The target is reactive intermediate/imine deaminase from Vibrionaceae.

Target sequence: MKVDVVFADSAPKAVGCYCHMAVIGNTGYISGQLPLDPISMKIEGETAKEQAIQSLNNLQAILNENGLSKESVAKTVIYLKYISDFSEVNEIYSSFFGSHTPARSCFSVQALPMNALVEIEAIVAI

Starting nanobody, numbered sequentially along the chain: QWQLVESGGGLVQAGGSLRLSCTASGFTVSDYIMGWYRQTAGNEREWVAFIFPSGSTDYADSVKGRFTISRDNAKNTVYLQMNSLKPEDTAVYYCAAVDWDSPNGWHWGQGTPVTVSS

A model of the two together, with the target as the first chain:
Amino acid sequence: MKVDVVFADSAPKAVGCYCHMAVIGNTGYISGQLPLDPISMKIEGETAKEQAIQSLNNLQAILNENGLSKESVAKTVIYLKYISDFSEVNEIYSSFFGSHTPARSCFSVQALPMNALVEIEAIVAI
Amino acid sequence: QWQLVESGGGLVQAGGSLRLSCTASGFTVSDYIMGWYRQTAGNEREWVAFIFPSGSTDYADSVKGRFTISRDNAKNTVYLQMNSLKPEDTAVYYCAAVDWDSPNGWHWGQGTPVTVSS
């Protein structure tokens, strides 16, 4: 079974040894989305809620460029710098998905790249 | 196609109140996260408040208890009631909307200046 790699023009550029999505069979694995502005390549927003908006916007860009919707998302993982930000991030997350309820893990980590407060990855059905 | 027009800014004495309005066209405000940001010269925009489609609200610590965000769905308008104003609240205030289908994710108004004199 072959793994295809996919890049998205509207999401922050994948600089380095990764792609925006890896596809095997009917499953896509979307790289964790840091809250980067896709033009400036800098973290957007001072708060976790602002950063969650940007991370999810970057996820949406990858979905759109691949003809997918948020309803194609089967699982998410939310990485937080501070677990105390969960409720605020969850309100943004719930606004994004609406009535769709992917499987989810959420937990805090010691650090995220570029001192981000939030990173969000997704697994999608193709 | 989406437009946000702020109004209600002006000069006010410390301790006073102002109400800002943001009238939207091209979309329904109750379907999206709406918010207010503010910016002083030489600084990045600072988040002030959000109102969510559910009607729940959230505020920056610096304004909590003094500012109230609300909306009137019949007028497609979002408000920021600013009470007990301080000189440090002086800024240009921007209405914002989160649009998940937009490449930038954000729509902004042109801003309304607020000056709080001591």

All structures here are modelled, so every effect on binding is a prediction rather than a measurement.

What happens if the binder's CDR3 loop changes from S to Y at position 102?

Result: The mutation is predicted to be neutral. The serine has no stable contact with the target, and the much larger tyrosine only grazes target N64. The starting design remains the baseline, the best design so far.

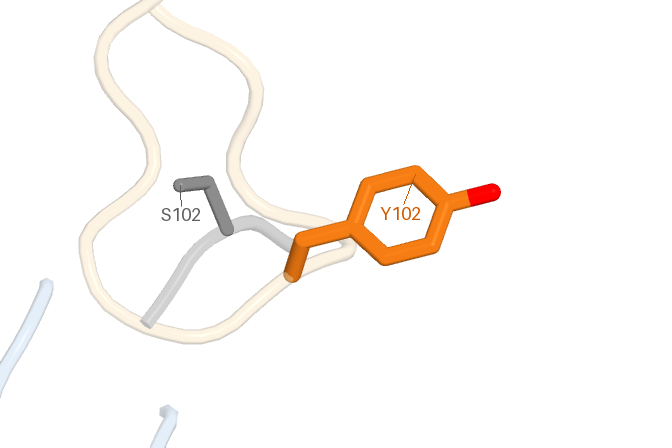
S to Y at position 102, with the old side chain gray and the new one orange; target residues, blue in close-ups, are too distant to be drawn here. These views use one predicted model apiece and draw its polar contacts as dashes; the text goes by what most predictions agree on, which may be fewer bonds.

What about the next CDR3 residue, P to L at position 103?

Result: This ranks far worse. The proline makes no steady target contact, yet the leucine variant cannot be placed reliably on the target. Contacts do not explain the loss, though proline's rigid ring may help shape the loop.

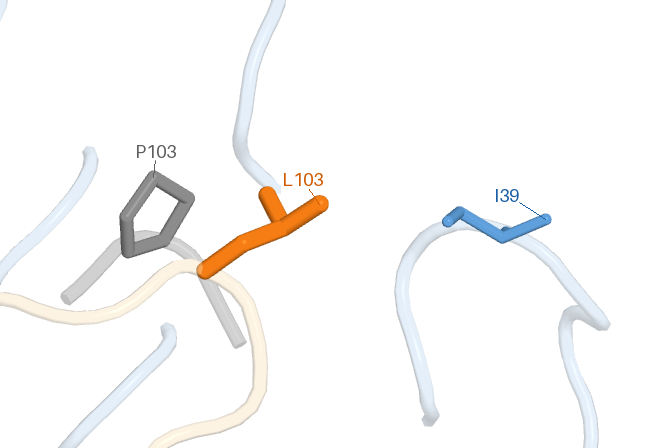
P to L at position 103, shown with target I39.

How does CDR3 respond to W to L at position 106?

Result: Computed binding hardly moves, and the baseline stays. The tryptophan's contact with target I53 disappears, as does the hydrogen bond from binder Y37 to target E50. New contacts may compensate: binder I33 meets target I92, and binder S102 and P103 form backbone hydrogen bonds with target N57.

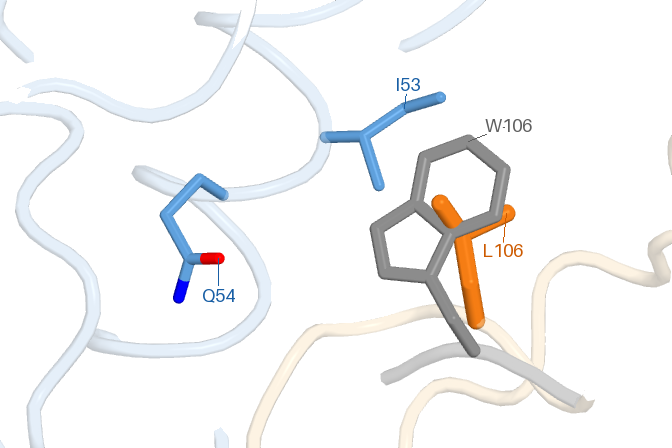
W to L at position 106, beside target I53 and Q54.

Suppose CDR3 acquires a side chain, with G to L at position 105. What follows?

Result: The mutation is predicted to boost binding and enters the baseline. Glycine only brushes target N57, whereas leucine rests against both I53 and N57, probably covering helix surface that glycine leaves bare. Binder W100 also gains a backbone hydrogen bond to target Q60, while binder W47 loses contact with target E50.

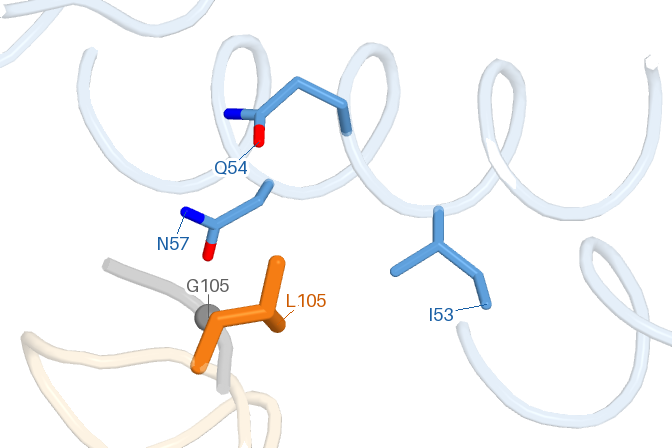
G to L at position 105, with target I53, Q54 and N57.

What does D to L at position 101, also in CDR3, do to this baseline?

Result: Computed binding goes down. Both side chains merely skim target Q60, so the contacts offer no clear reason. A largely exposed site may suit a charged group better than a greasy one.

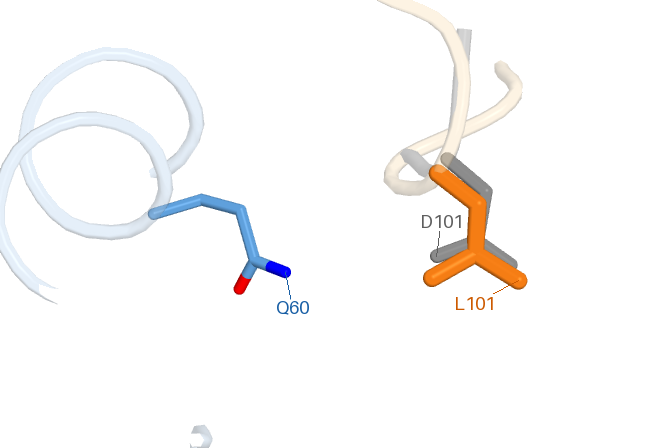
D to L at position 101, near target Q60.

How does a small polar residue fare in CDR3, with L to S at position 105?

Result: It ranks far worse. Serine touches target N57 and hydrogen bonds to it, but the contact with target I53 is gone, along with the backbone bond from binder W100 to target Q60. The new hydrogen bond seems a poor trade for leucine's nonpolar bulk.

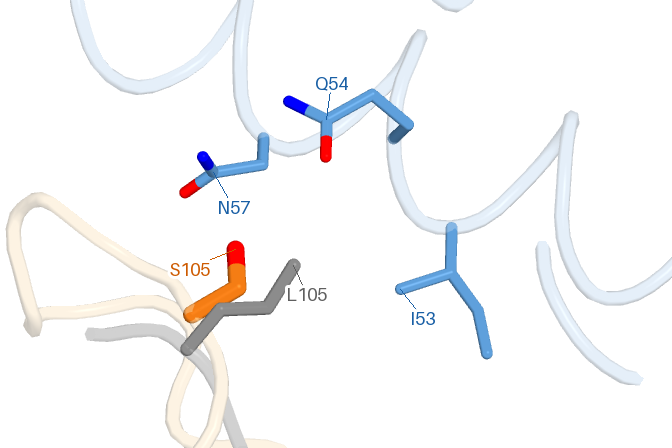
L to S at position 105, with target I53, Q54 and N57.

Over in CDR2, what is the effect of S to T at position 54?

Result: The ranking is about the same, so serine stays. Either residue makes only glancing contact with target E91, and the added methyl group appears to find nothing useful to touch.

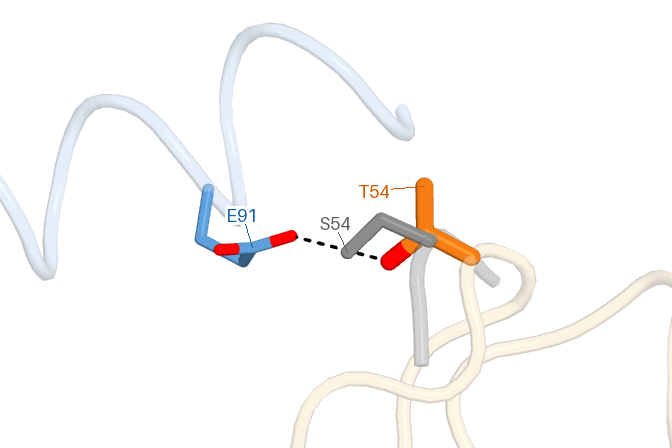
S to T at position 54, near target E91.

Back in CDR3, what comes of L to T at position 105?

Result: This is predicted to diminish binding. Like serine, threonine lies against target N57 and hydrogen bonds to it while giving up target I53. The penalty is smaller than serine's, perhaps because threonine has more nonpolar surface and the bond from binder W100 to target Q60 survives.

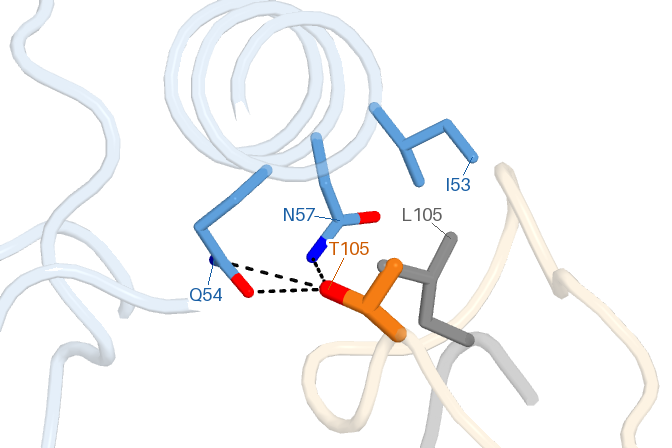
L to T at position 105, with target I53, Q54 and N57.

With L105 now next door in the binder, how does W to L at position 106 turn out?

Result: This round, the mutation is predicted to be strongly deleterious. The tryptophan leans on target I53, and with leucine no dependable bound arrangement emerges. The same mutation was neutral beside G105, so its effect depends on the neighbour, possibly because glycine gives the loop freedom to adjust.

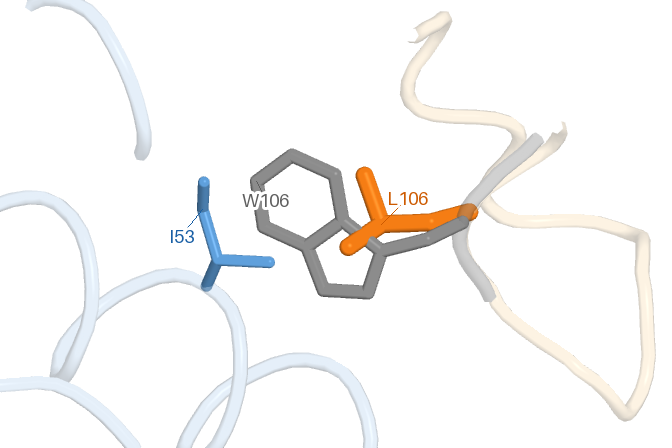
W to L at position 106, shown with target I53.

What if CDR2 takes on a negative charge, with F to E at position 50?

Result: Computed binding falls steeply. The phenylalanine lies against target K49 and I53, while the glutamate variant yields no trustworthy complex. Glutamate could in principle pair with lysine, but this site seems to need a nonpolar face against the isoleucine and the lysine's carbon chain.

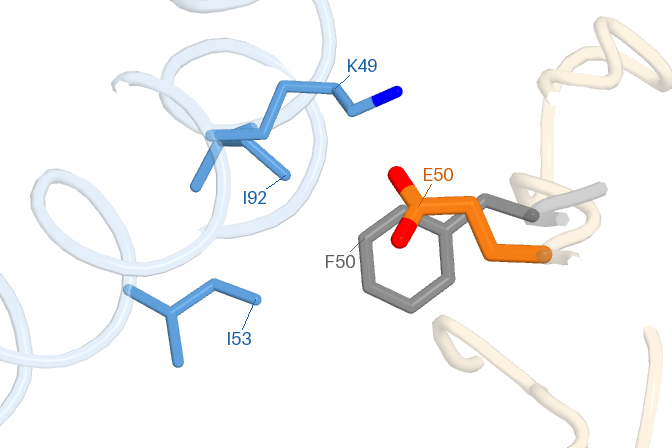
F to E at position 50, among target K49, I53 and I92.

Does a longer CDR2 side chain, S to M at position 56, change anything?

Result: It is predicted to be neutral and is not kept. The baseline's serine scarcely reaches target E91, whereas methionine settles against it, and binder W100 gains a hydrogen bond to target S95. Added contacts do not guarantee a better ranking.

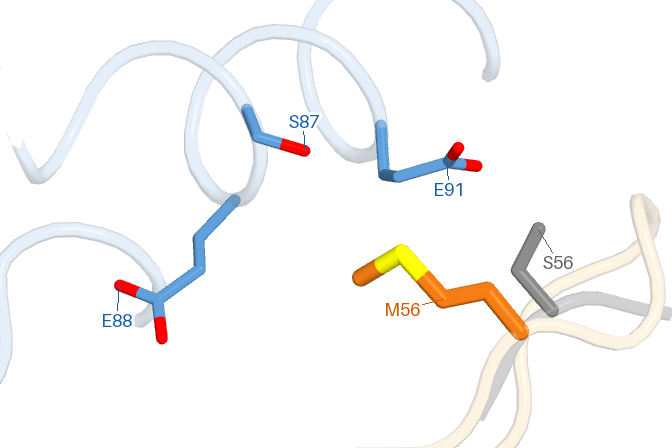
S to M at position 56, with target S87, E88 and E91.

How does an aromatic ring do near the start of CDR3, with V to F at position 98?

Result: The design ranks worse. Both residues contact target I53, and binder W100 gains hydrogen bonds to target S95. However, binder F50 loses target I53, and binder Y37 loses its hydrogen bond and packing with target E50. The ring may be crowding its neighbours.

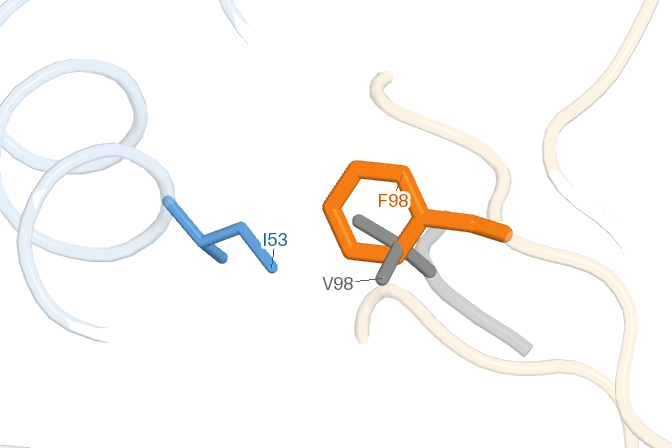
V to F at position 98, beside target I53.

And in CDR1, what about I to Y at position 33?

Result: This is predicted to diminish binding sharply. Isoleucine sits against target S95, but the tyrosine variant finds no convincing placement. One plausible reading is that there is too little room beside this helix for the ring.

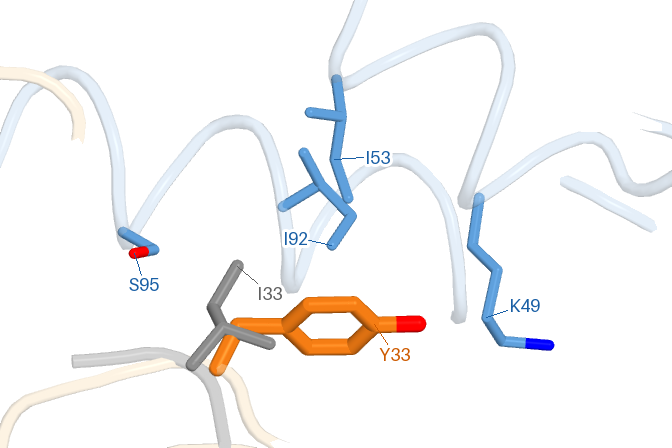
I to Y at position 33, among target K49, I53, I92 and S95.

Where does V to L at position 98 leave CDR3 and the design?

Result: Computed binding goes up, and L98 joins L105 in the baseline. Leucine keeps valine's contact with target I53, and binder W100 gains a hydrogen bond to target S95. Binder Y37 loses target E50, as it does with phenylalanine, but binder F50 now holds on to target I53. Leucine probably fills the space without crowding it.

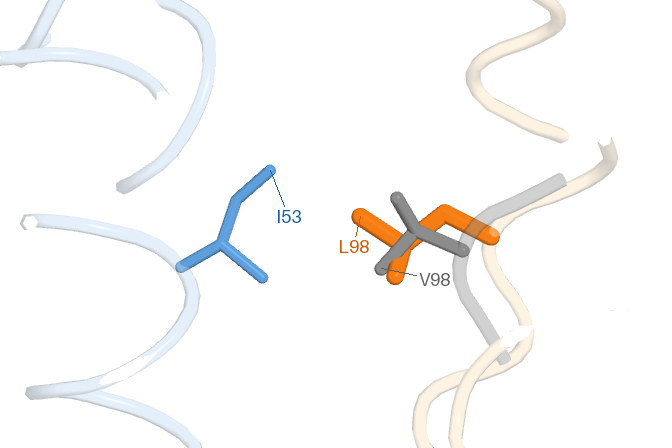
V to L at position 98, beside target I53.

What happens further along CDR3, with W to L at position 100?

Result: The variant ranks far worse and cannot be positioned with confidence. The tryptophan nestles among target I53, L56, N57, I92, S95 and F96, with a hydrogen bond to S95 and a backbone one to Q60. Leucine is probably too small to span this patch, and its side chain cannot hydrogen bond.

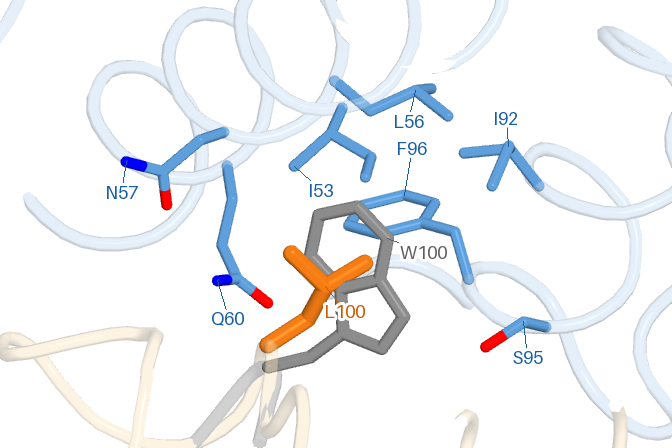
W to L at position 100, with the variant laid onto the earlier design's pose among target I53, L56, N57, Q60, I92, S95 and F96.

What if CDR2 sheds a charge, with D to S at position 58?

Result: The mutation is predicted to be beneficial and is kept. Aspartate forms a salt bridge with target K49 but also sits near the negatively charged target E88. Serine stays against K49 and hydrogen bonds to both, while binder S54 gains a hydrogen bond to target E91. Relief from repulsion, together with these bonds, likely outweighs the lost salt bridge.

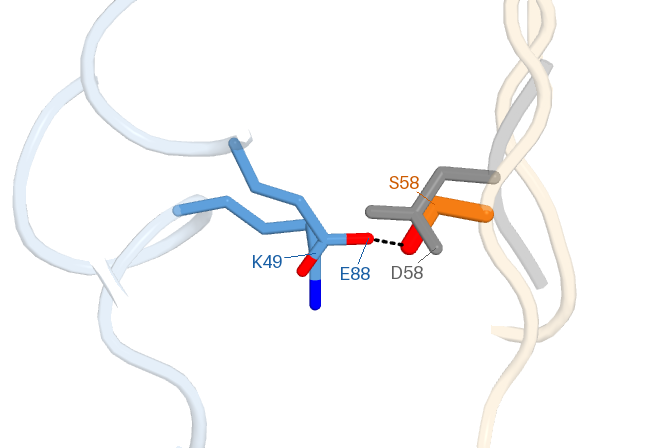
D to S at position 58, with target K49 and E88.

The best design overall combines G to L at position 105, V to L at position 98 and D to S at position 58. It ranks far better than the start, and its interface is predicted with confidence.

Final sequence: QWQLVESGGGLVQAGGSLRLSCTASGFTVSDYIMGWYRQTAGNEREWVAFIFPSGSTSYADSVKGRFTISRDNAKNTVYLQMNSLKPEDTAVYYCAALDWDSPNLWHWGQGTPVTVSS

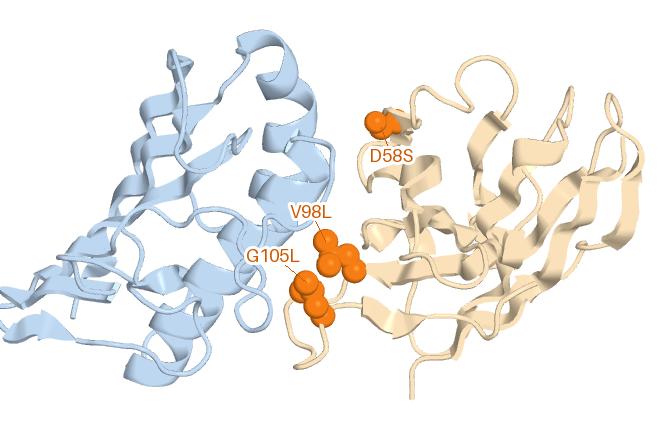
The whole final complex, with the target pale blue, the binder pale orange and the side chains that differ from the start as orange spheres.

So what does this target want from a binder? The predictions favor a hydrophobic core over the helices bearing target I53 and I92. Binder W100 spans that patch, supported by aromatic F50 and W106 and aliphatic I33. Leucine is the preferred residue among those tried at binder positions 98 and 105, ending up against target I53 and N57 respectively. At the charged rim, the predictions favor a small, neutral hydrogen bonder at position 58, between target K49 and E88. Nearby, binder W47 covers target T47, K49 and E50, while binder F52, S54 and S56 meet target E91, with some tolerance for change at the two serines.

In the binder, the predictions argue against aromatic rings at 33 and 98, negative charge at 50 and 58, small polar residues at 105, and leucine in place of W100 or, once L105 is present, W106. They also favor keeping D101 and P103 over leucine, even though neither makes much contact with the target.